Student: The target is arsenate reductase, with this sequence: MSKKIIYFLCTGNSCRSQMAEGFGKHYLSDEWEVYSAGMEAHGLNPNAVKAMNEVGIDISDQTSDLIHIDLLNNADFVVTLCGDAADKCPLTPAHVKREHWGFDDPAKAEGTKEERWMVFQRVRDEIGARIKKFAETGE

The starting design is an 88-residue minibinder: GEKSFEERLKELAKKAKEKGYTAKAKWWQNNDGKLGLIILLFKPDGKLEVEPVELKGFDITAEELERILKENPNATLEELYELLKKYQ

Computed backbone of the complex, before any changes:
């Protein structure tokens, strides 16, 4: 039996969706193939790599990708992580479940270096908790 | 002063060699559109240092940078500098 496909979408596929892919592979990989993409591809955010490494998840081999239409249309579950992705995601066939799990953009955090880093860690933890909840409950 | 791209890469390469770290490079474009490398230093204990290095003064696109990295996945930091310096 093939695994189900979950596809995490963000605008630049550099931060939130990369962290979601990392947590998804960590919590969901027994039952799900996990992918991420964006409306644009901005490379892998160094703070996302740092933040995920702090919790023992290495995302350094992940890539920043544009949405692949074949993958989008064949996904079982598409999750948008920012409002722009929710608004701009292409239409999908009826069998594709879609949800919006919105999170602050940690790359746009303001304040001191320490304050901005704390926002990064908070958003990382929120994404991780949401995906863990999905792994445990199916919702 | 601010260290040049060459100086930063040489420092990171020397550090990796002296400490027994494995180095990899990835790319990133920040919110201001500035391109950079991310130098990933894998320590023997499994911990990771992440060192962004801006490509200041380079005439290179994100697409070109990604292609160079994809085509040279095992390049040392010194080899990577040689590949990139022609874009300065």
């Amino acid at each position: 039996m093939s695994k189900k496909i979950i596809y995490f979408l963000c605008t630049g596929n550099s931060c939130r969706s990369q962290m979601a892919e990392g947590f998804g592979k960590h919590y969901l990989s027994d039952e799900w193939e996990v992918y991420s993409a964006g409306m644009e591809a901005h490379g892998l955010n160094p703070n996302a790599v740092k933040a995920m490494n702090e919790v023992g998840i290495d995302i350094s081999d992940q890539t920043s990708d544009l949405i692949h239409i074949d993958l989008l249309n064949n996904a079982d579950f598409v999750v948008t992580l920012c409002g722009d992705a929710a608004d701009k995601c292409p239409l999908t066939p009826a069998h594709v479940k879609r949800e919006h799990w919105g999170f602050d953009d940690p790359a746009k955090a303001e304040g001191t270096k320490e304050e901005r880093w704390m926002v990064f860690q908070r958003v990382r933890d929120e994404i991780g908790a949401r995906i863990k909840k999905f792994a445990e409950t199916g919702e | 002063g601010e260290k040049s791209f060459e100086e930063r890469l040489k420092e990171l390469a020397k550090k990796a060699k002296e400490k027994g770290y494995t180095a990899k490079a990835k790319w990133w474009q920040n919110n201001d559109g500035k391109l950079g490398l991310i130098i990933l230093l894998f320590k023997p204990d499994g911990k990771l240092e992440v060192e962004p290095v801006e490509l200041k003064g380079f005439d290179i696109t994100a697409e070109e940078l990604e292609r160079i990295l994809k085509e040279n996945p095992n390049a040392t930091l010194e080899e990577l500098y040689e590949l990139l310096k022609k874009y300065q």

Where do they meet?

Tutor: The binder's three strands face target loop residues Ala41 to Asn45, a helix carrying Pro46, Val49, Lys50 and Asn53, and loop residues between Asp58 and Ser64. Target Ser14, Ala107 and Lys108 also border the site. All structures and outcomes here come from computation, not from measurement.

Student: Round one is Trp27Asn. In the binder's first strand, Trp27 rests against target His42 and Gly43 and forms a backbone-to-backbone hydrogen bond with Leu44. What happens?

Tutor: Predicted affinity is far lower, and the binder can no longer be placed reliably. Asparagine has the same backbone groups, so the likely loss is the broad indole ring, which can lie close against a glycine. The starting design remains the parent sequence, the best so far, on which the next replacement is made.

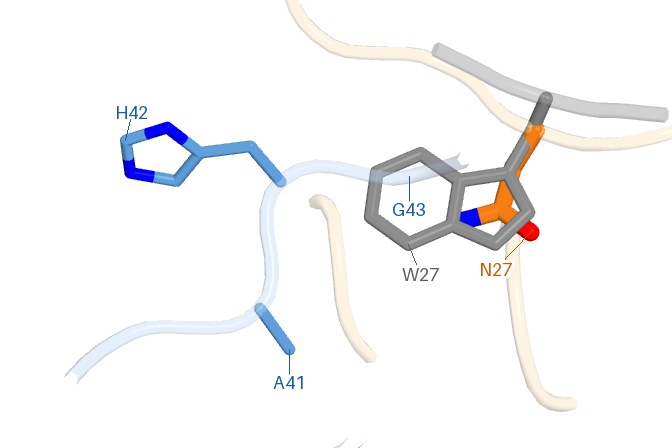
Trp27Asn near target Ala41, His42 and Gly43, with the old side chain gray, the new one orange and target residues blue. Here and below, any dashes link polar atoms that lie close in one sampled model; the text goes by what most predictions agree on, which may be fewer bonds.

Student: Binder loop residue Asn31 hydrogen-bonds to the backbone of target Ala107. What does Asn31Tyr do?

Tutor: The predicted effect is neutral, so Asn31 stays. Tyrosine hydrogen-bonds to target Asp105 and leans on Asp105, Ala107 and Lys108, but these gains may only offset the bond it gives up.

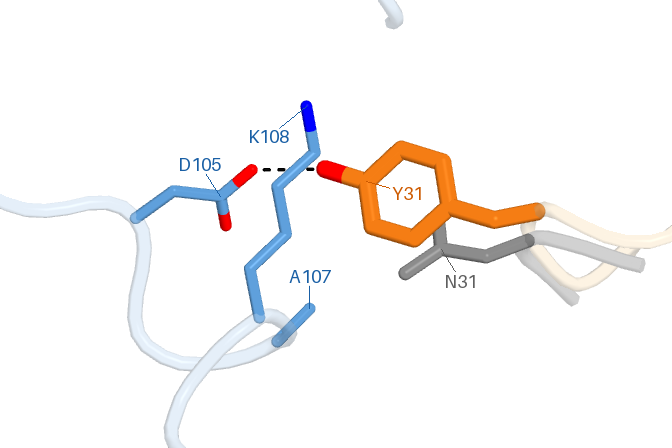
Asn31Tyr beside target Asp105, Ala107 and Lys108.

Student: In the second strand, Phe42 only grazes target Asp58 and Ser60. How about Phe42Ile?

Tutor: Predicted affinity is lower, and the replacement is dropped. Isoleucine makes no lasting target contact, though losing so faint a touch hardly explains the decline.

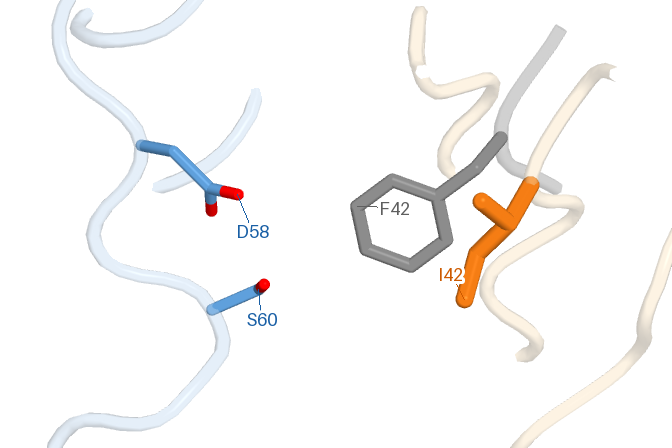
Phe42Ile with target Asp58 and Ser60.

Student: Round four is Lys24Met/Leu48Pro. Lys24, in the first strand, forms a salt bridge with target Asp61, while Leu48, in the third, sits against target Asn53.

Tutor: The predicted effect is negative, and neither is kept. Met24 loses touch with the target. Pro48 makes a backbone hydrogen bond to Asn53 and meets target Asp58, while binder Lys47 settles against target Asn53 and Gly56. The lost charge pair or proline's poor fit in a strand could be responsible; this round cannot separate them.

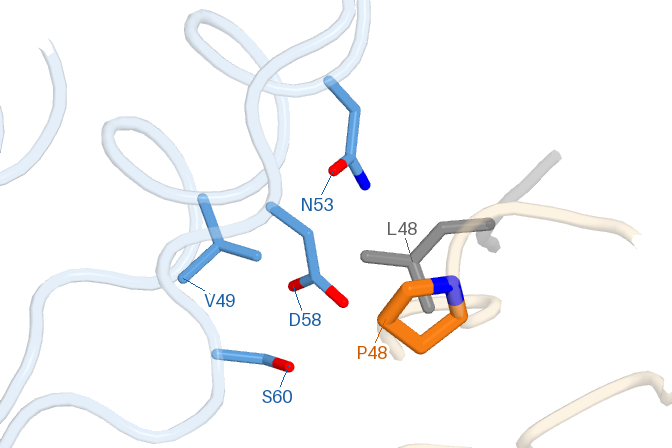
Leu48Pro among target Val49, Asn53, Asp58 and Ser60.

Student: What about Trp27Ser, at the ring that covers target His42 and Gly43?

Tutor: It has a large negative predicted effect, with no dependable bound arrangement. A short hydroxyl side chain probably cannot cover that stretch of loop. Trp27 stays.

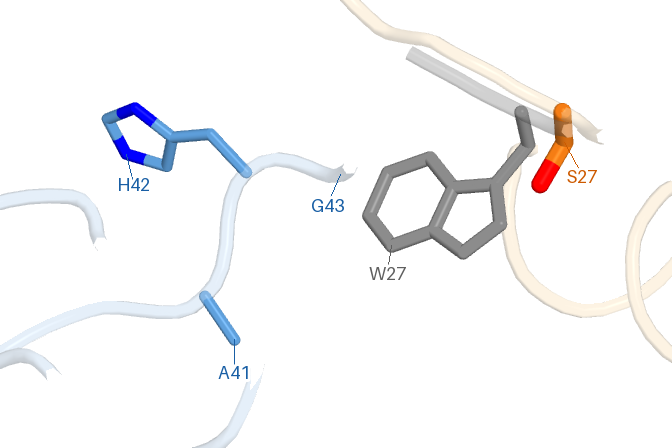
Trp27Ser next to target Ala41, His42 and Gly43.

Student: Glu66, in the binder's second helix, just brushes target Ser64. How does Glu66Trp fare?

Tutor: Predicted affinity is much lower, so Glu66 is retained. The binder's placement becomes uncertain, which that marginal contact does not explain. Perhaps the bulky ring crowds the edge of the interface.

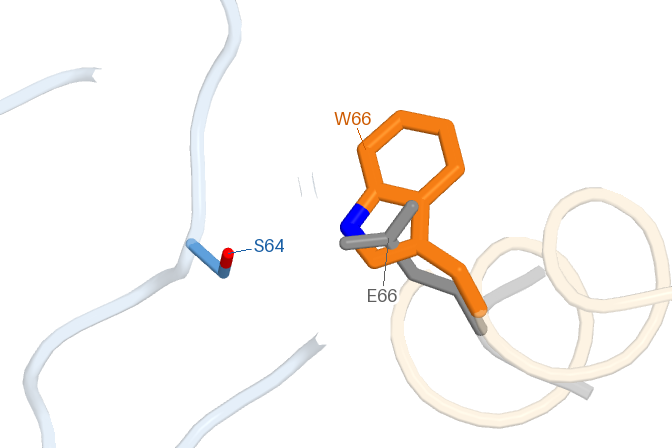
Glu66Trp near target Ser64.

Student: Round seven is Lys26Arg, in the first strand. The lysine hydrogen-bonds to the backbone of target Ser60.

Tutor: Predicted affinity is higher, and Arg26 enters the parent sequence. It keeps that bond and forms a salt bridge with target Asp61, while binder Lys24 loses its own bridge to Asp61. Arginine's wide guanidinium group plausibly serves a backbone carbonyl and a carboxylate together better than lysine's amine can.

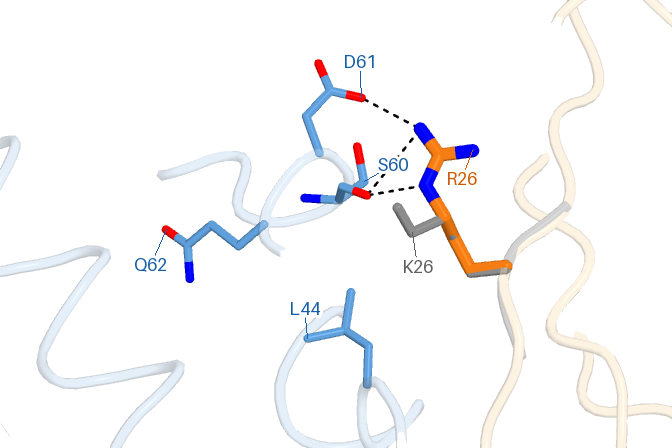
Lys26Arg with target Leu44, Ser60, Asp61 and Gln62.

Student: And Glu2Ile, at a binder loop position with no persistent target contact?

Tutor: Predicted affinity is about the same. Isoleucine also stays clear of the target, which presumably is why, and it is not adopted.

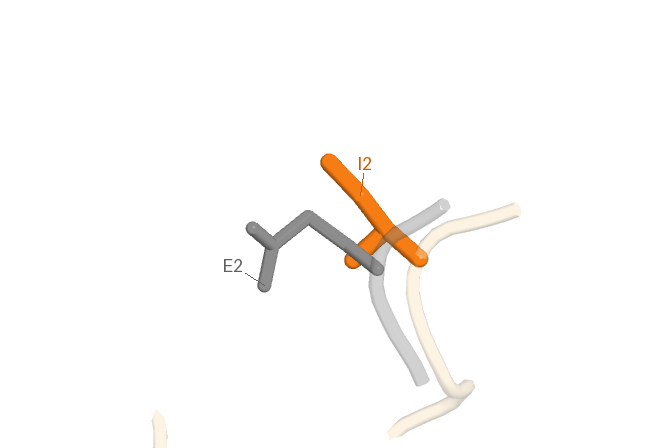
Glu2Ile, with no target residue close enough to draw.

Student: Next is Trp27Ala, where the tryptophan lies over target His42 and Gly43 and pairs with the Leu44 backbone.

Tutor: The predicted effect is strongly negative, and no trustworthy complex emerges, so the parent sequence stands. Alanine is nonpolar, which suggests that asparagine and serine suffer from the missing ring more than from their polarity.

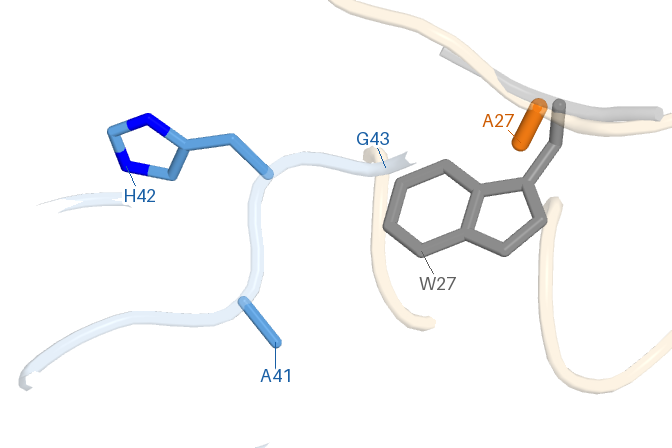
Trp27Ala beside target Ala41, His42 and Gly43.

Student: Its strand neighbour Trp28 presses against target Pro46 in the parent sequence. What does Trp28Lys give?

Tutor: Far lower predicted affinity, without a well-defined binding position, so it is discarded. Proline rings stack well on aromatic faces, and a flexible, charged chain is probably a poor substitute.

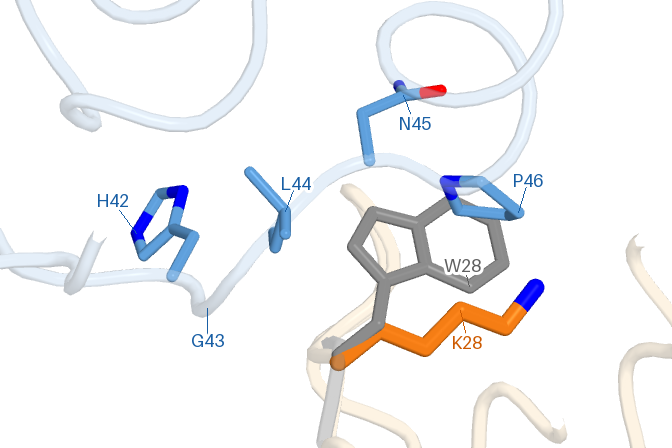
Trp28Lys laid onto the parent sequence's pose, with target His42 through Pro46.

Student: Round eleven is Lys56Asn, in a binder loop. Lys56 has no regular partner on the target.

Tutor: The predicted effect is neutral, and Lys56 remains. Asparagine finds no partner either. Elsewhere, binder Pro52 loses contact with target Pro46, apparently at little cost.

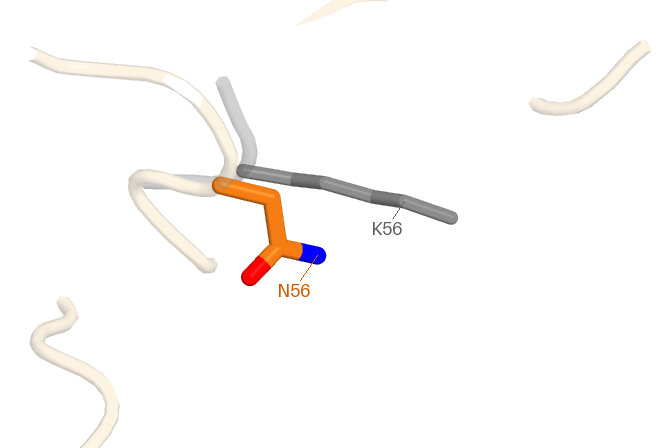
Lys56Asn, with no target residue within drawing distance.

Student: What about Leu48Val, where the leucine leans on target Asn53?

Tutor: Predicted affinity is essentially unchanged, so the parent sequence keeps leucine. Valine still touches Asn53, and both it and binder Gly46 make backbone hydrogen bonds to that residue, while binder Pro52 leaves target Pro46. A smaller aliphatic side chain seems adequate here.

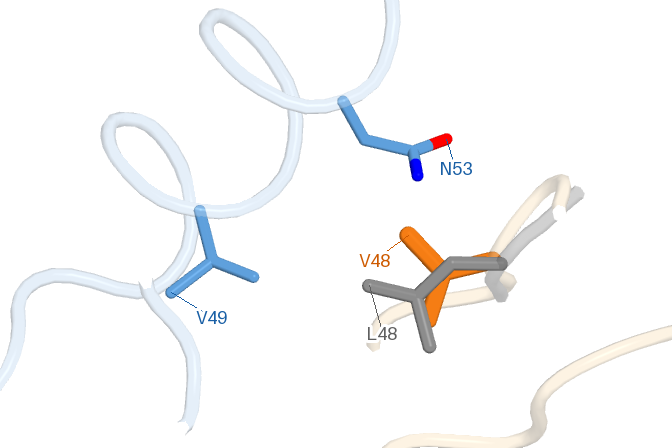
Leu48Val near target Val49 and Asn53.

Student: Round thirteen applies Trp27Ser with Arg26 present. The tryptophan still contacts target His42, Gly43 and Leu44.

Tutor: Predicted affinity is again far lower, and the binder has no reliable placement. Arg26 evidently cannot make up for the ring, and Trp27 is kept.

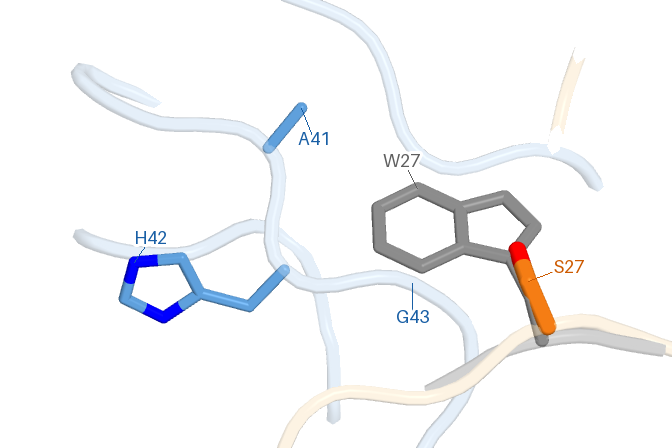
Trp27Ser laid onto the parent sequence's pose, with target Ala41, His42 and Gly43.

Student: How does Trp28Ile do, at the residue facing target Pro46?

Tutor: The predicted effect is large and negative, leaving the bound arrangement unresolved. Isoleucine is hydrophobic, so that property alone appears insufficient; size and flatness probably matter too. Trp28 stays.

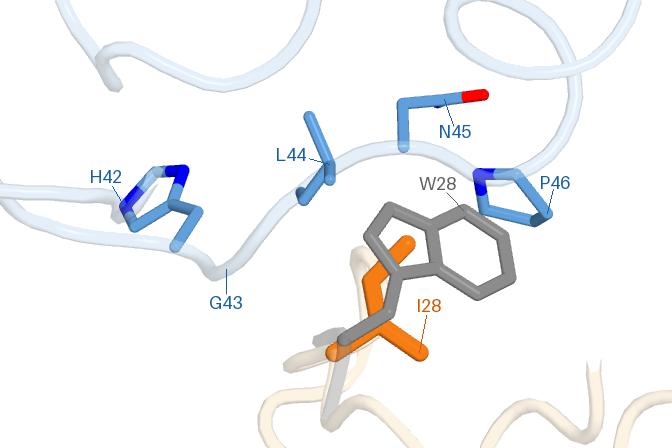
Trp28Ile alongside target His42 through Pro46.

Student: In the second strand, Ile38 touches target Leu44 and Pro46. What follows from Ile38Val?

Tutor: The predicted effect is positive, and Val38 joins Arg26 in the parent sequence. Valine touches only Pro46, so its contacts do not explain the gain. Trimming the side chain may let nearby binder residues sit more comfortably, while keeping the branched shape that suits a strand.

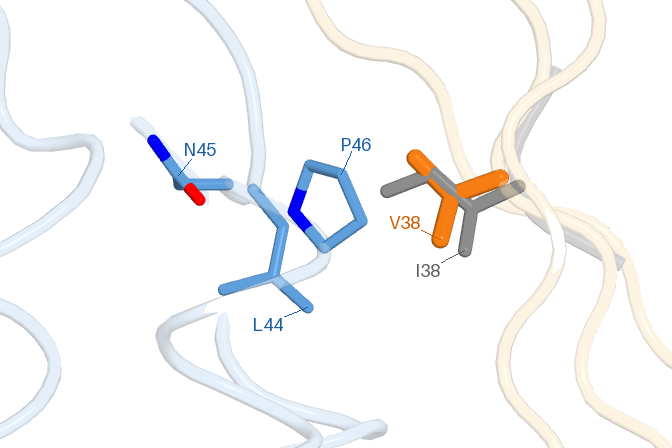
Ile38Val with target Leu44, Asn45 and Pro46.

Student: In this parent sequence, Trp28 spans target Leu44, Asn45 and Pro46. And Trp28Phe?

Tutor: Predicted affinity is lower, though the drop is milder than with lysine or isoleucine. Phenylalanine reaches only Pro46. An aromatic face seems to preserve the docking, while the larger indole covers the adjoining loop as well, so tryptophan is retained.

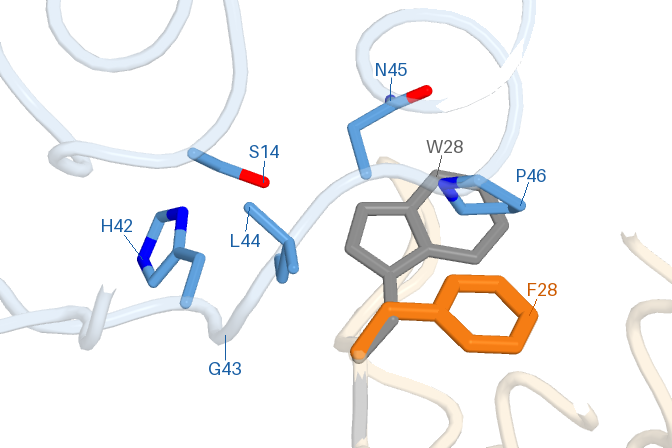
Trp28Phe with target Ser14 and His42 through Pro46.

Student: Round seventeen is Phe42Val, where the ring lightly touches target Asp58 and Ser60.

Tutor: There is little change in predicted affinity, and valine is not carried forward. It has no stable target contact, while binder Leu48 gains a backbone hydrogen bond to target Asn53. The contacts do not clearly say why valine is tolerated when isoleucine is not, and the parent sequences differ.

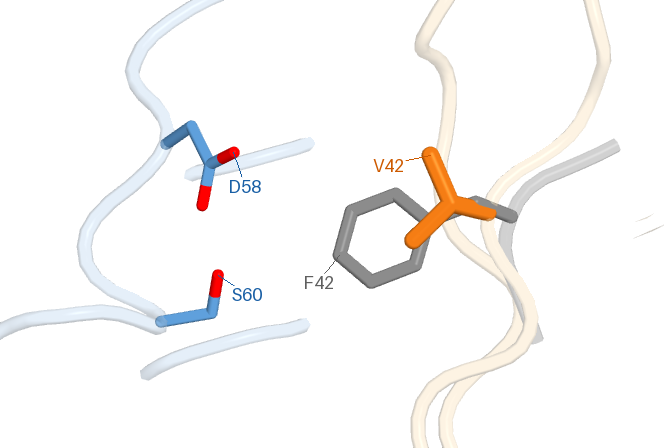
Phe42Val near target Asp58 and Ser60.

Student: What about Leu40Ile/Phe42Arg? Both are in the second strand, with Leu40 against target Ser60 and Phe42 skimming Asp58 and Ser60.

Tutor: Predicted affinity is higher, and both enter the parent sequence. Ile40 still meets Ser60, and Arg42 forms a salt bridge with Asp58. Binder Lys24 now touches and hydrogen-bonds to Ser60 and regains its bridge to target Asp61. Binder Arg26 loses that bridge, and binder Gln29 stops packing against target His42. Matching an acidic loop with positive charge is a plausible reason, but neither replacement appears alone, so the credit belongs to the pair.

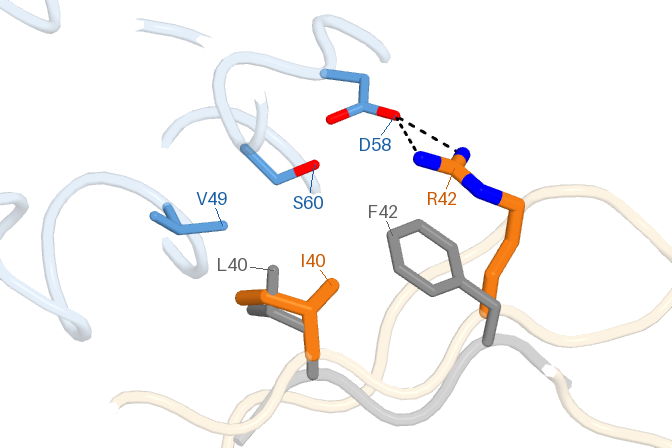
Leu40Ile/Phe42Arg with target Val49, Asp58 and Ser60.

Student: Leu48 now lies against target Asn53 and makes a backbone hydrogen bond to it. What does Leu48Gly do?

Tutor: Its predicted effect is negative, so Leu48 stays. Glycine hardly reaches Asn53. Binder Arg42 gains a hydrogen bond to target Ser60, while binder Lys24 loses its hold on that serine. Since valine is tolerated, this position probably needs some side chain for packing or for steadying the strand.

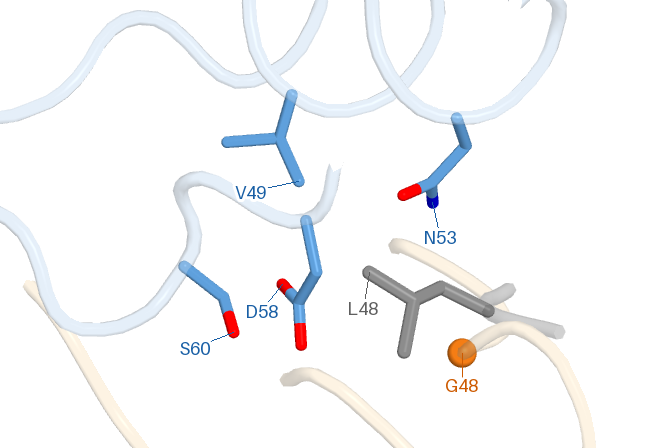
Leu48Gly among target Val49, Asn53, Asp58 and Ser60.

Student: Which design is best overall?

Tutor: The one carrying Lys26Arg/Ile38Val/Leu40Ile/Phe42Arg. Its predicted affinity is far higher than the starting design's, and its interface is modelled with confidence. Its sequence is: GEKSFEERLKELAKKAKEKGYTAKARWWQNNDGKLGLVIILRKPDGKLEVEPVELKGFDITAEELERILKENPNATLEELYELLKKYQ

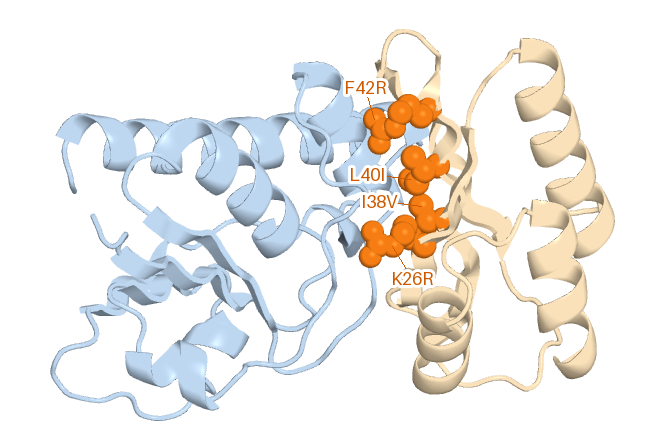
The whole final complex, with the target pale blue, the binder pale orange and side chains that differ from the start as orange spheres.

Student: What does this target want from a binder, then?

Tutor: The predictions favor a strand whose backbone pairs with target His42 and Leu44, through binder Gln29 and Trp27, and which carries tryptophan at both 27 and 28. Trp27 covers target Ala41 to Gly43, and Trp28 covers Leu44 to Pro46.

Along the target helix, they favor modest nonpolar side chains. Valine is preferred to isoleucine at binder position 38, joining binder Val50 and Pro52 around target Pro46. Leucine or valine serves at position 48, against target Asn53.

Facing the target's acidic loop, the favored design is basic. Binder Lys24 pairs with Asp61, Arg42 pairs with Asp58, and Arg26 bonds to the backbone of Ser60 and Gln62, with binder Ile40 resting on Ser60.

The predictions argue against smaller side chains at binder positions 27 and 28, glycine at 48, isoleucine at 42, tryptophan at 66, and the combination Lys24Met/Leu48Pro. The loop replacements at 2, 31 and 56 bring no predicted benefit.